# Substitutions in a minibinder against sigma-70 region 4

The target was region 4 of sigma-70 from Actinomycetes.

Target sequence: MTTVAELLDHGLSDWSHVLAHRADEAVIDAVRARFMGAGVPVELVADTLRDGGAALHQAVASERSDWATPFGGLLAVALLTAEVAAYCSHLVARASAVRSVAVDSLLEDFSAVAVASELGVSRQKVYEIGRGGAKLRDALRQANR

Starting binder sequence: SEKEVDAPFIKIRNAMGDRKDDIADAIKALGDQGMDDDEVNAMLQDLDDFHTALFQEIEARVDELAENGEEIDVDAFISYAKSQIDDYAATL

The predicted pose of the binder on its target:
Amino acid sequence: MTTVAELLDHGLSDWSHVLAHRADEAVIDAVRARFMGAGVPVELVADTLRDGGAALHQAVASERSDWATPFGGLLAVALLTAEVAAYCSHLVARASAVRSVAVDSLLEDFSAVAVASELGVSRQKVYEIGRGGAKLRDALRQANR
Amino acid sequence: SEKEVDAPFIKIRNAMGDRKDDIADAIKALGDQGMDDDEVNAMLQDLDDFHTALFQEIEARVDELAENGEEIDVDAFISYAKSQIDDYAATL
Repeated sequence: MTTVAELLDHGLSDWSHVLAHRADEAVIDAVRARFMGAGVPVELVADTLRDGGAALHQAVASERSDWATPFGGLLAVALLTAEVAAYCSHLVARASAVRSVAVDSLLEDFSAVAVASELGVSRQKVYEIGRGGAKLRDALRQANR
Repeated sequence: SEKEVDAPFIKIRNAMGDRKDDIADAIKALGDQGMDDDEVNAMLQDLDDFHTALFQEIEARVDELAENGEEIDVDAFISYAKSQIDDYAATL
């Protein structure tokens, strides 16, 4: 038999993991409280982030009158979709940061015209992305002192 | 590398980007003072369009100089770009 303390510790630990994309602990605590207040279990949040909201989209597209019930109702859906949006924003920022460093590094050996051709973007865009990468690399070097 | 125009363009783009960032921050500060979000976003888009068009103008001239084998005076292009951006900022 799992103790109440073990269930509580497991749930709290899982929330910190599932909401790790949020900026700080105060935000994580507030978001967790909203989900718990709406009766949304951490496993449902994790599953919803894992499929990028695909199950929610399929449910609303079914046109069933009770389409939101499996997720805990319309308030739960609103909280879940807001969290999907926050997670996607985090992933975009991370991917953009990595791409900017890669482009900055490519410009050491290749022309901006060549990089632009390979990425399917303008030469101006390559210079812009590269500037972002150079600034990020500079900030990381400062932080590693 | 034979891609000598990249170094001039990077210097010009960096200087323009730094000034654009300053103006973008000033526009966002108007939002903090109560300007409507839609108006702030429209101003940021207008700034981006202006900056893109200005860089395209400079890009065409630098490419022409390079094609003709002429020297690229990077500092002159930076001074021109900053003057154009400052004139734009004065209209806000």

All structures and effects on binding described here were computed rather than measured, so they are best read as plausible estimates.

## Mutant 1: aspartate 63 to glutamate

Changing aspartate 63 to glutamate, in the binder's second helix, was predicted to weaken binding greatly. Asp63 had formed a salt bridge with target Arg123, whereas the mutant could not be placed reliably on the target. Glutamate keeps the charge but is one carbon longer, which suggested that reach mattered here. The starting design remained the parent, the best design so far and the basis for the next mutant.

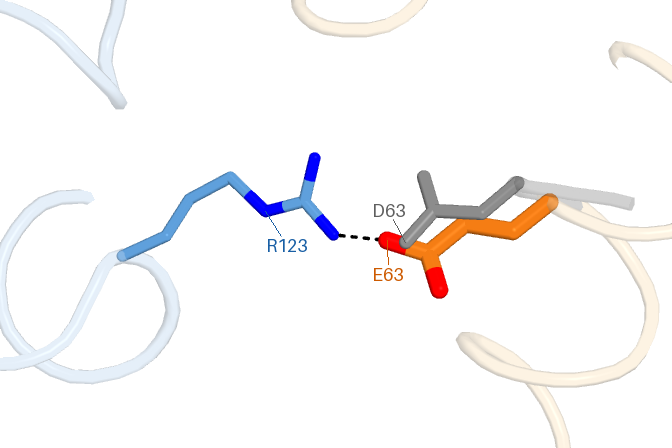
Aspartate 63 to glutamate beside target Arg123, with the old side chain in gray, the new one in orange and target residues in blue. Here and below, any dashes link polar atoms that lie close in one sampled model; some don't hold up in repeat predictions, and the text doesn't count them.

## Mutant 2: phenylalanine 9 to leucine, alanine 15 to valine, glutamate 59 to methionine

Combining phenylalanine 9 to leucine, alanine 15 to valine and glutamate 59 to methionine gave a better predicted binder. In the first helix, Phe9 had rested against target Arg123 and Tyr127, and Leu9 kept only Tyr127. Position 15 made no lasting contact in either form. In the second helix, Met59 gave up the glutamate's salt bridge with Arg123 and lay against target Gln124 and Tyr127.

A better nonpolar fit around the tyrosine ring may have been responsible, though no substitution could be credited individually. All three were carried into the new parent.

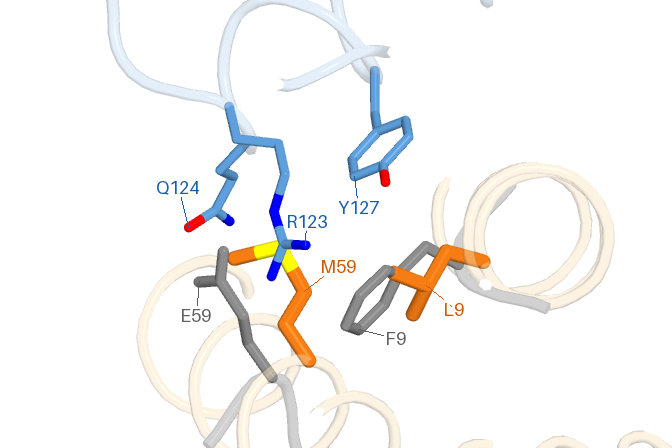
Glutamate 59 to methionine and phenylalanine 9 to leucine, with target Arg123, Gln124 and Tyr127.

## Mutant 3: leucine 9 to asparagine

Predicted binding was much weaker after changing leucine 9 to asparagine. Leu9 had packed against target Tyr127, and without it no dependable binding arrangement emerged. A small polar amide was probably a poor substitute for hydrocarbon beside the ring. The parent kept Leu9.

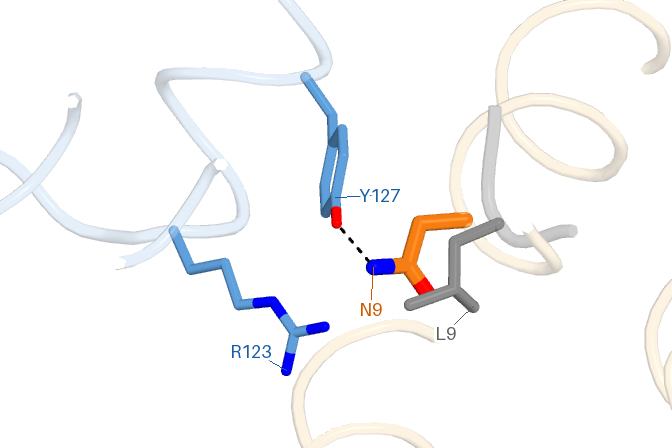
Leucine 9 to asparagine, with target Arg123 and Tyr127.

## Mutant 4: arginine 13 to tryptophan

Changing arginine 13 to tryptophan, in the first helix, left predicted binding about the same. Arg13 had lain against target Tyr127 and Glu128. Trp13 kept these contacts, reached target Gln124 and Arg131, and hydrogen bonded to the Tyr127 backbone. However, binder Met59 lost its contact with Gln124, perhaps offsetting the larger footprint. The substitution was not kept.

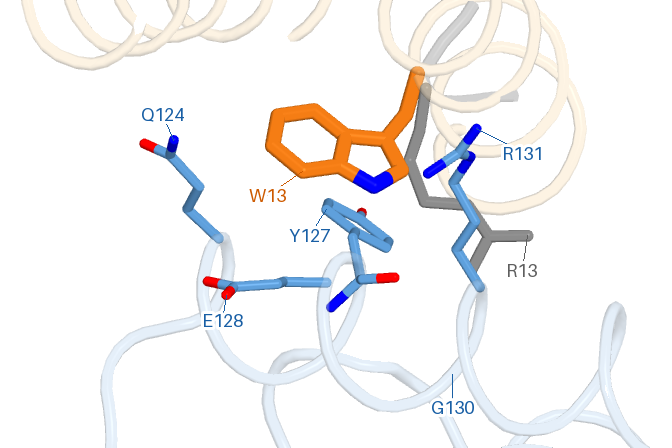
Arginine 13 to tryptophan, with target Gln124, Tyr127, Glu128 and Arg131.

## Mutant 5: threonine 52 to histidine

The substitution of threonine 52 to histidine, in the second helix, had little effect on expected affinity. Thr52 had only grazed target Gln124, while His52 packed against it and formed a hydrogen bond through its own backbone. Contacts with a polar side chain may gain little because they replace contacts with water. The parent was unchanged.

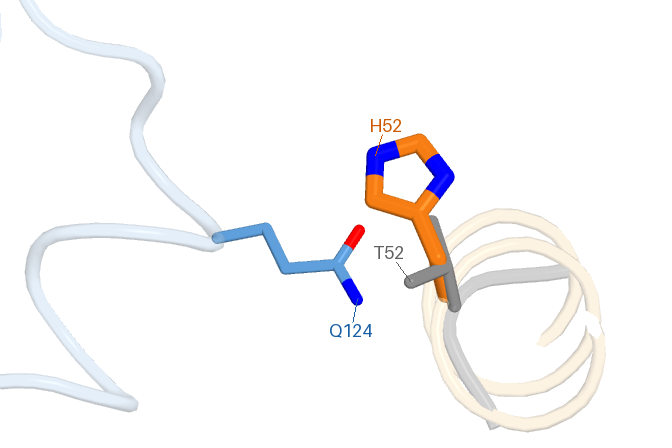
Threonine 52 to histidine, with target Gln124.

## Mutant 6: aspartate 6 to asparagine

Changing aspartate 6 to asparagine, in the first helix, produced a comparable predicted binder. Asp6 had touched target Ser111 and hydrogen bonded to Tyr127 and the Ala112 backbone. Asn6 kept the Tyr127 bond but turned to the target backbone at Leu107 and Phe110. Binder Ile10 gained contact with Leu107, while binder Lys3 lost its hydrogen bond there.

A small hydrogen bonding side chain therefore seemed to suffice, with or without a charge. Asp6 stayed.

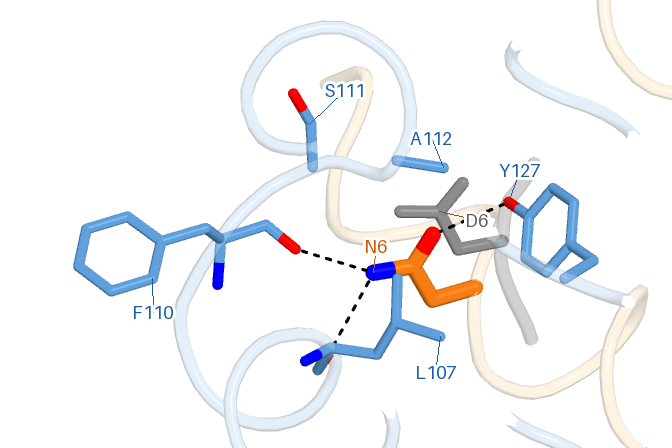
Aspartate 6 to asparagine, with target Leu107, Phe110, Ser111, Ala112 and Tyr127.

## Mutant 7: lysine 3 to arginine

Predicted binding hardly moved when lysine 3 was changed to arginine, near the start of the first helix. Both side chains lay against target Phe110 and Ser111, and a hydrogen bond to the target backbone shifted from Leu107 to Glu108. These long, positive residues appeared interchangeable, and Lys3 was retained.

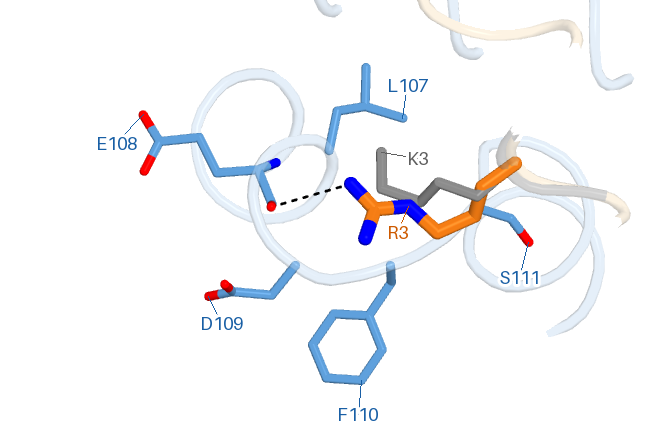
Lysine 3 to arginine, with target Leu107, Glu108, Phe110 and Ser111.

## Mutant 8: leucine 9 to lysine

Changing leucine 9 to lysine was expected to reduce affinity sharply. Where Leu9 had sat against target Tyr127, the mutant had no well-defined placement. Lysine would bring a charge beside the ring and near the positive target Arg123. Together with the asparagine result, this pointed to a need for a nonpolar residue, and Leu9 remained.

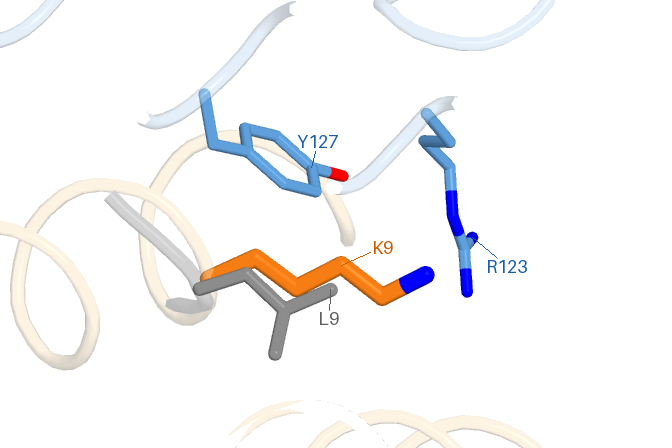
Leucine 9 to lysine, overlaid on the parent's pose, with target Arg123 and Tyr127.

## Mutant 9: glutamate 2 to glutamine, threonine 52 to valine, aspartate 63 to proline

The mutant carrying glutamate 2 to glutamine, threonine 52 to valine and aspartate 63 to proline was a far poorer predicted binder. In the parent, Glu2 had hydrogen bonded to target Ser111 and touched Val113, Thr52 had brushed target Gln124, and Asp63 had paired with target Arg123. The mutant yielded no trustworthy complex.

Proline was a reasonable suspect, since it removes the charge and tends to disrupt helices, but its effect was not isolated. None of the substitutions was kept.

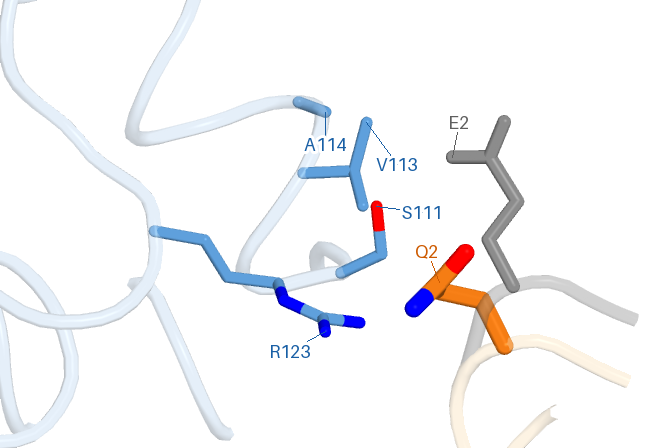
Glutamate 2 to glutamine, overlaid on the parent's pose, with target Ser111, Val113, Ala114 and Arg123.

## Mutant 10: arginine 13 to aspartate

Changing arginine 13 to aspartate was predicted to strengthen binding. Asp13 stayed against target Tyr127 but exchanged the Glu128 contact for packing and a salt bridge with target Arg131. Binder Gly17, Asp18 and Asp21 lost their bonds to Arg131, and Asp18 paired with target Lys135 instead.

Replacing a positive charge near Arg131 with a negative one plausibly outweighed those losses. This mutant became the parent.

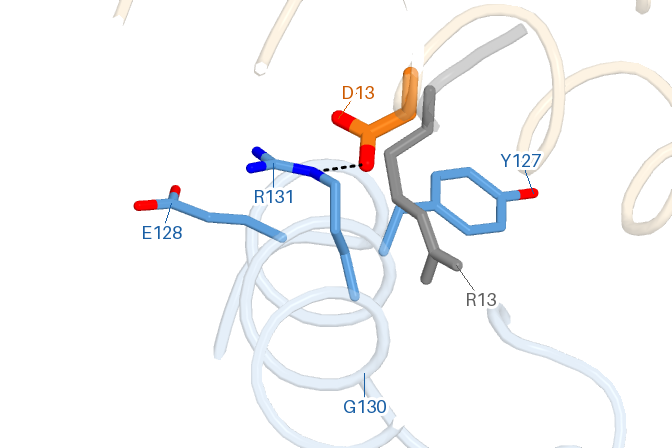
Arginine 13 to aspartate, with target Tyr127, Glu128 and Arg131.

## Mutant 11: valine 5 to tyrosine, aspartate 13 to leucine, aspartate 63 to glutamate

With valine 5 to tyrosine, aspartate 13 to leucine and aspartate 63 to glutamate together, predicted binding was weaker. Val5, in the first helix, had skimmed target Arg123 and Tyr127, but Tyr5 found no consistent partner. Leu13 lay against target Tyr127 and Glu128, and target Arg131 returned to binder Gly17, Asp18 and Asp21. Binder Asp18 lost its bridge to Lys135, and binder Glu2 its packing against Ser111.

Glu63 had been damaging alone in the starting design, yet here it kept the Arg123 salt bridge. The contacts did not identify a cause, and the parent stood.

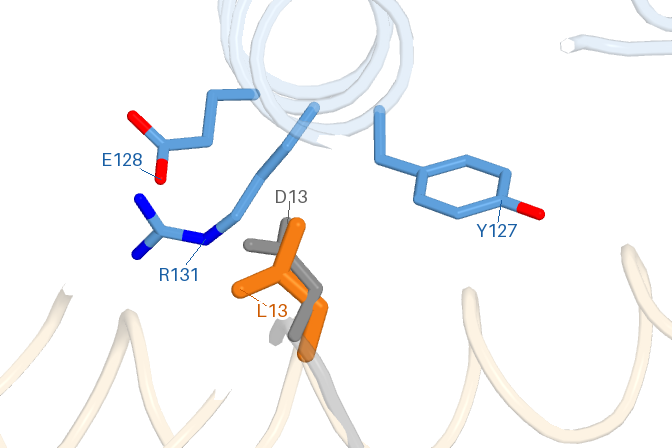
Aspartate 13 to leucine, with target Tyr127, Glu128 and Arg131.

## Mutant 12: leucine 9 to lysine

Changing leucine 9 to lysine, now in the parent carrying Asp13, was predicted to weaken binding severely. Once more, replacing the leucine that packed against target Tyr127 left the binder without a reliable position. The nearby aspartate evidently did not compensate for the added positive charge, and Leu9 was kept.

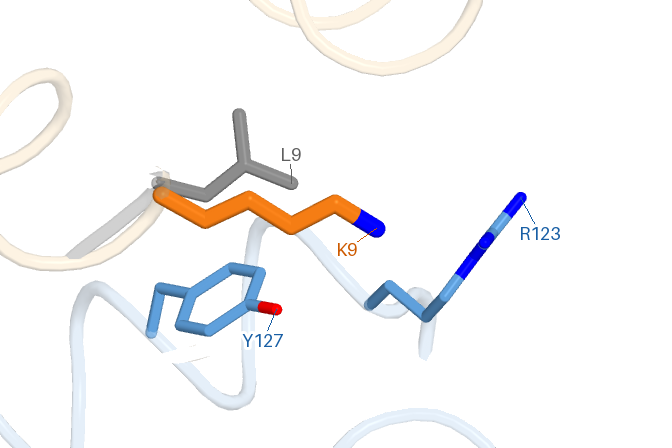
Leucine 9 to lysine, with target Arg123 and Tyr127.

## Mutant 13: aspartate 13 to methionine

The substitution of aspartate 13 to methionine was expected to enhance affinity. Met13 gave up the salt bridge with target Arg131 and settled against Tyr127 and Glu128. Arg131 regained its hydrogen bond with the backbone of binder Gly17 and its salt bridges with binder Asp18 and Asp21, while binder Glu2 lost hold of target Ser111.

A flexible, neutral chain may have covered the tyrosine while leaving Arg131 to other partners. Arginine had touched the same residues, but had carried a positive charge. Met13 was carried forward.

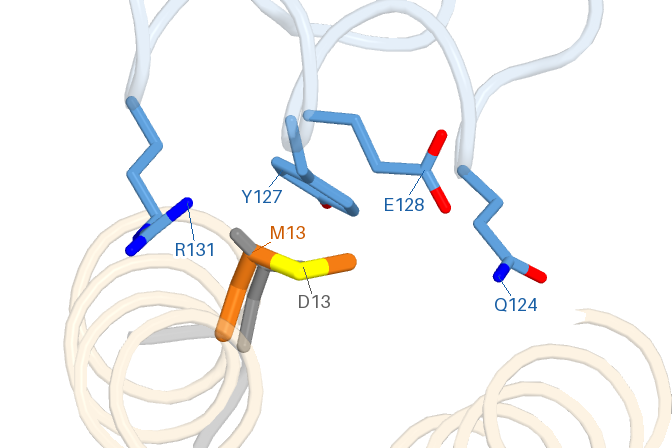
Aspartate 13 to methionine, with target Gln124, Tyr127, Glu128 and Arg131.

## Mutant 14: aspartate 6 to phenylalanine

Changing aspartate 6 to phenylalanine made a much poorer predicted binder. Asp6 had nestled against target Ala112 and Tyr127, hydrogen bonding to both, and the mutant could not be positioned with any certainty. A phenyl ring cannot supply those bonds and was probably too bulky for a site that had accepted asparagine. The parent kept Asp6.

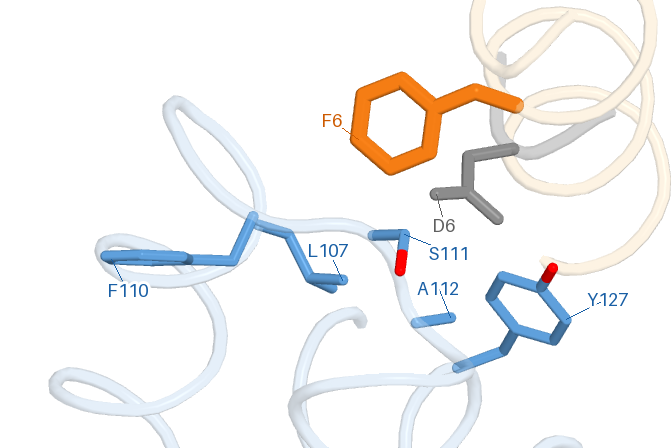
Aspartate 6 to phenylalanine, overlaid on the parent's pose, with target Leu107, Phe110, Ser111, Ala112 and Tyr127.

## Mutant 15: glutamine 56 to methionine

Expected affinity was essentially unchanged by glutamine 56 to methionine, in the second helix. A glancing contact with target Gln124 became firmer packing. Elsewhere, binder Glu2 hydrogen bonded to target Ser111, binder Met13 reached Arg131, and binder Lys20 formed a salt bridge with Glu128. Why these additions brought no clear benefit was not apparent, and Gln56 stayed.

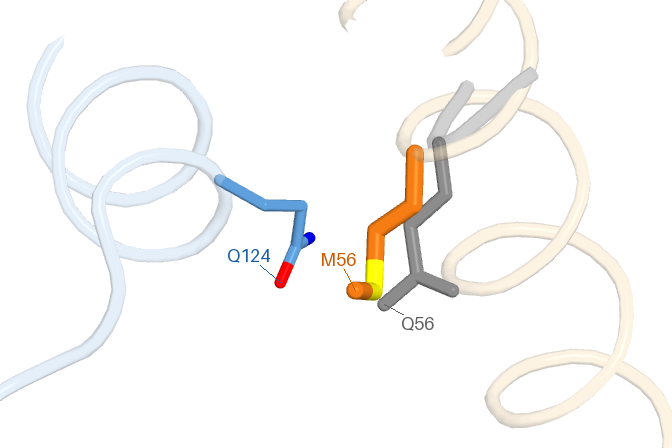
Glutamine 56 to methionine, with target Gln124.

## Mutant 16: methionine 13 to isoleucine, phenylalanine 55 to tyrosine, aspartate 63 to tyrosine

Together, methionine 13 to isoleucine, phenylalanine 55 to tyrosine and aspartate 63 to tyrosine were expected to reduce affinity greatly. In the parent, Met13 and Phe55 had both packed against target Tyr127, and Asp63 had paired with target Arg123. No convincing complex emerged for the mutant. Losing the acid or introducing the stiffer, branched isoleucine could have contributed, but the effects could not be separated. All three were discarded.

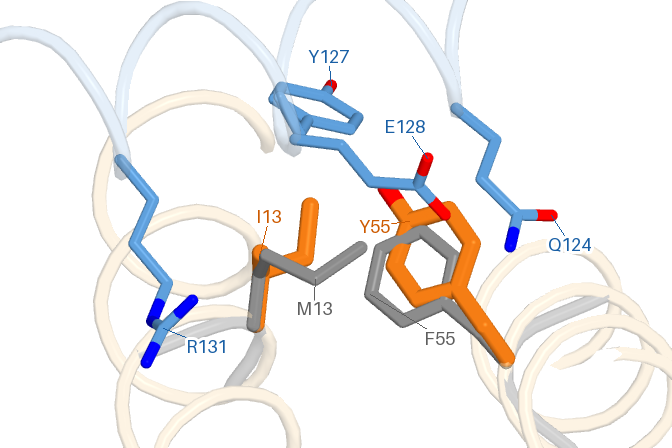
Methionine 13 to isoleucine and phenylalanine 55 to tyrosine, overlaid on the parent's pose, with target Gln124, Tyr127, Glu128 and Arg131.

## Mutant 17: phenylalanine 55 to tyrosine

On its own, phenylalanine 55 to tyrosine left predicted binding much as it was. Either ring reached from the second helix to target Gln124 and Tyr127, and binder Met13 gained contact with Arg131. The added hydroxyl seemed tolerated, shifting suspicion for the preceding result toward positions 13 and 63. Phe55 was retained.

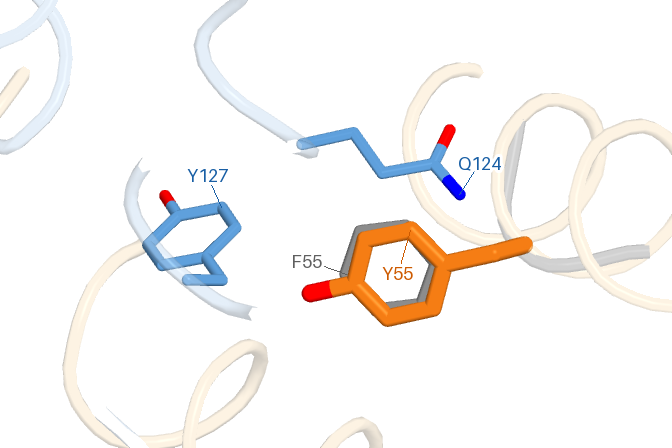
Phenylalanine 55 to tyrosine, with target Gln124 and Tyr127.

## Mutant 18: aspartate 21 to glutamate

Changing aspartate 21 to glutamate, in the first helix, gave a similar predicted binder. Both acids formed salt bridges with target Arg131 and Lys135, whose flexible side chains presumably accommodated the extra length. The substitution was not adopted.

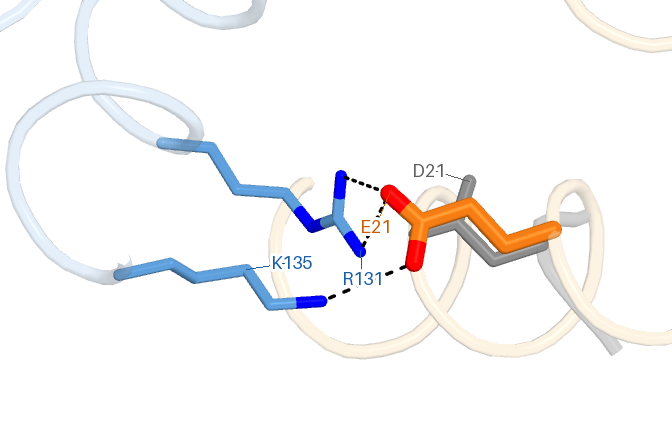
Aspartate 21 to glutamate, with target Arg131 and Lys135.

## The final design

The best design was mutant 13, a far better predicted binder than the starting design, with a confidently modelled interface. It carried phenylalanine 9 to leucine, arginine 13 to methionine, alanine 15 to valine and glutamate 59 to methionine.

Final binder sequence: SEKEVDAPLIKIMNVMGDRKDDIADAIKALGDQGMDDDEVNAMLQDLDDFHTALFQEIMARVDELAENGEEIDVDAFISYAKSQIDDYAATL

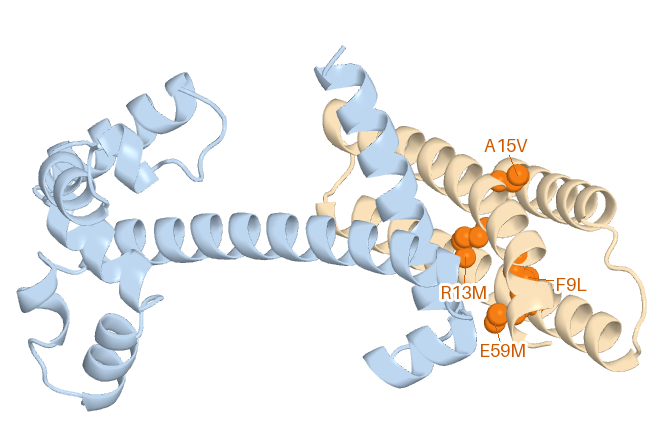
The whole final complex, with the target in pale blue, the binder in pale orange and side chains that differ from the start as orange spheres.

## What this target wants from a binder

The predictions favored a nonpolar surround for target Tyr127, supplied by binder Leu9, Ile10, Met13 and Phe55. Methionine was the best residue tried at position 13, and either phenylalanine or tyrosine served at 55. Position 6 favored a small hydrogen bonding side chain, aspartate or asparagine, that linked Tyr127 to the nearby target backbone. Beside it, either lysine or arginine at position 3 suited the target's Phe110 and Ser111 loop.

Around this center, the predictions favored acids facing the target's positive residues. Binder Asp18 and Asp21 met Arg131 and Lys135, with glutamate also acceptable at 21. Binder Asp63 paired with Arg123, which Met59 also touched in the final complex. Every mutant that altered Asp63 was a poorer predicted binder, although only glutamate was tested alone.

The predictions argued against polar or charged residues at position 9, a bulky ring at position 6 and replacement of Asp63. Added contact with target Gln124, whether from position 13, 52 or 56, brought no clear gain in predicted affinity.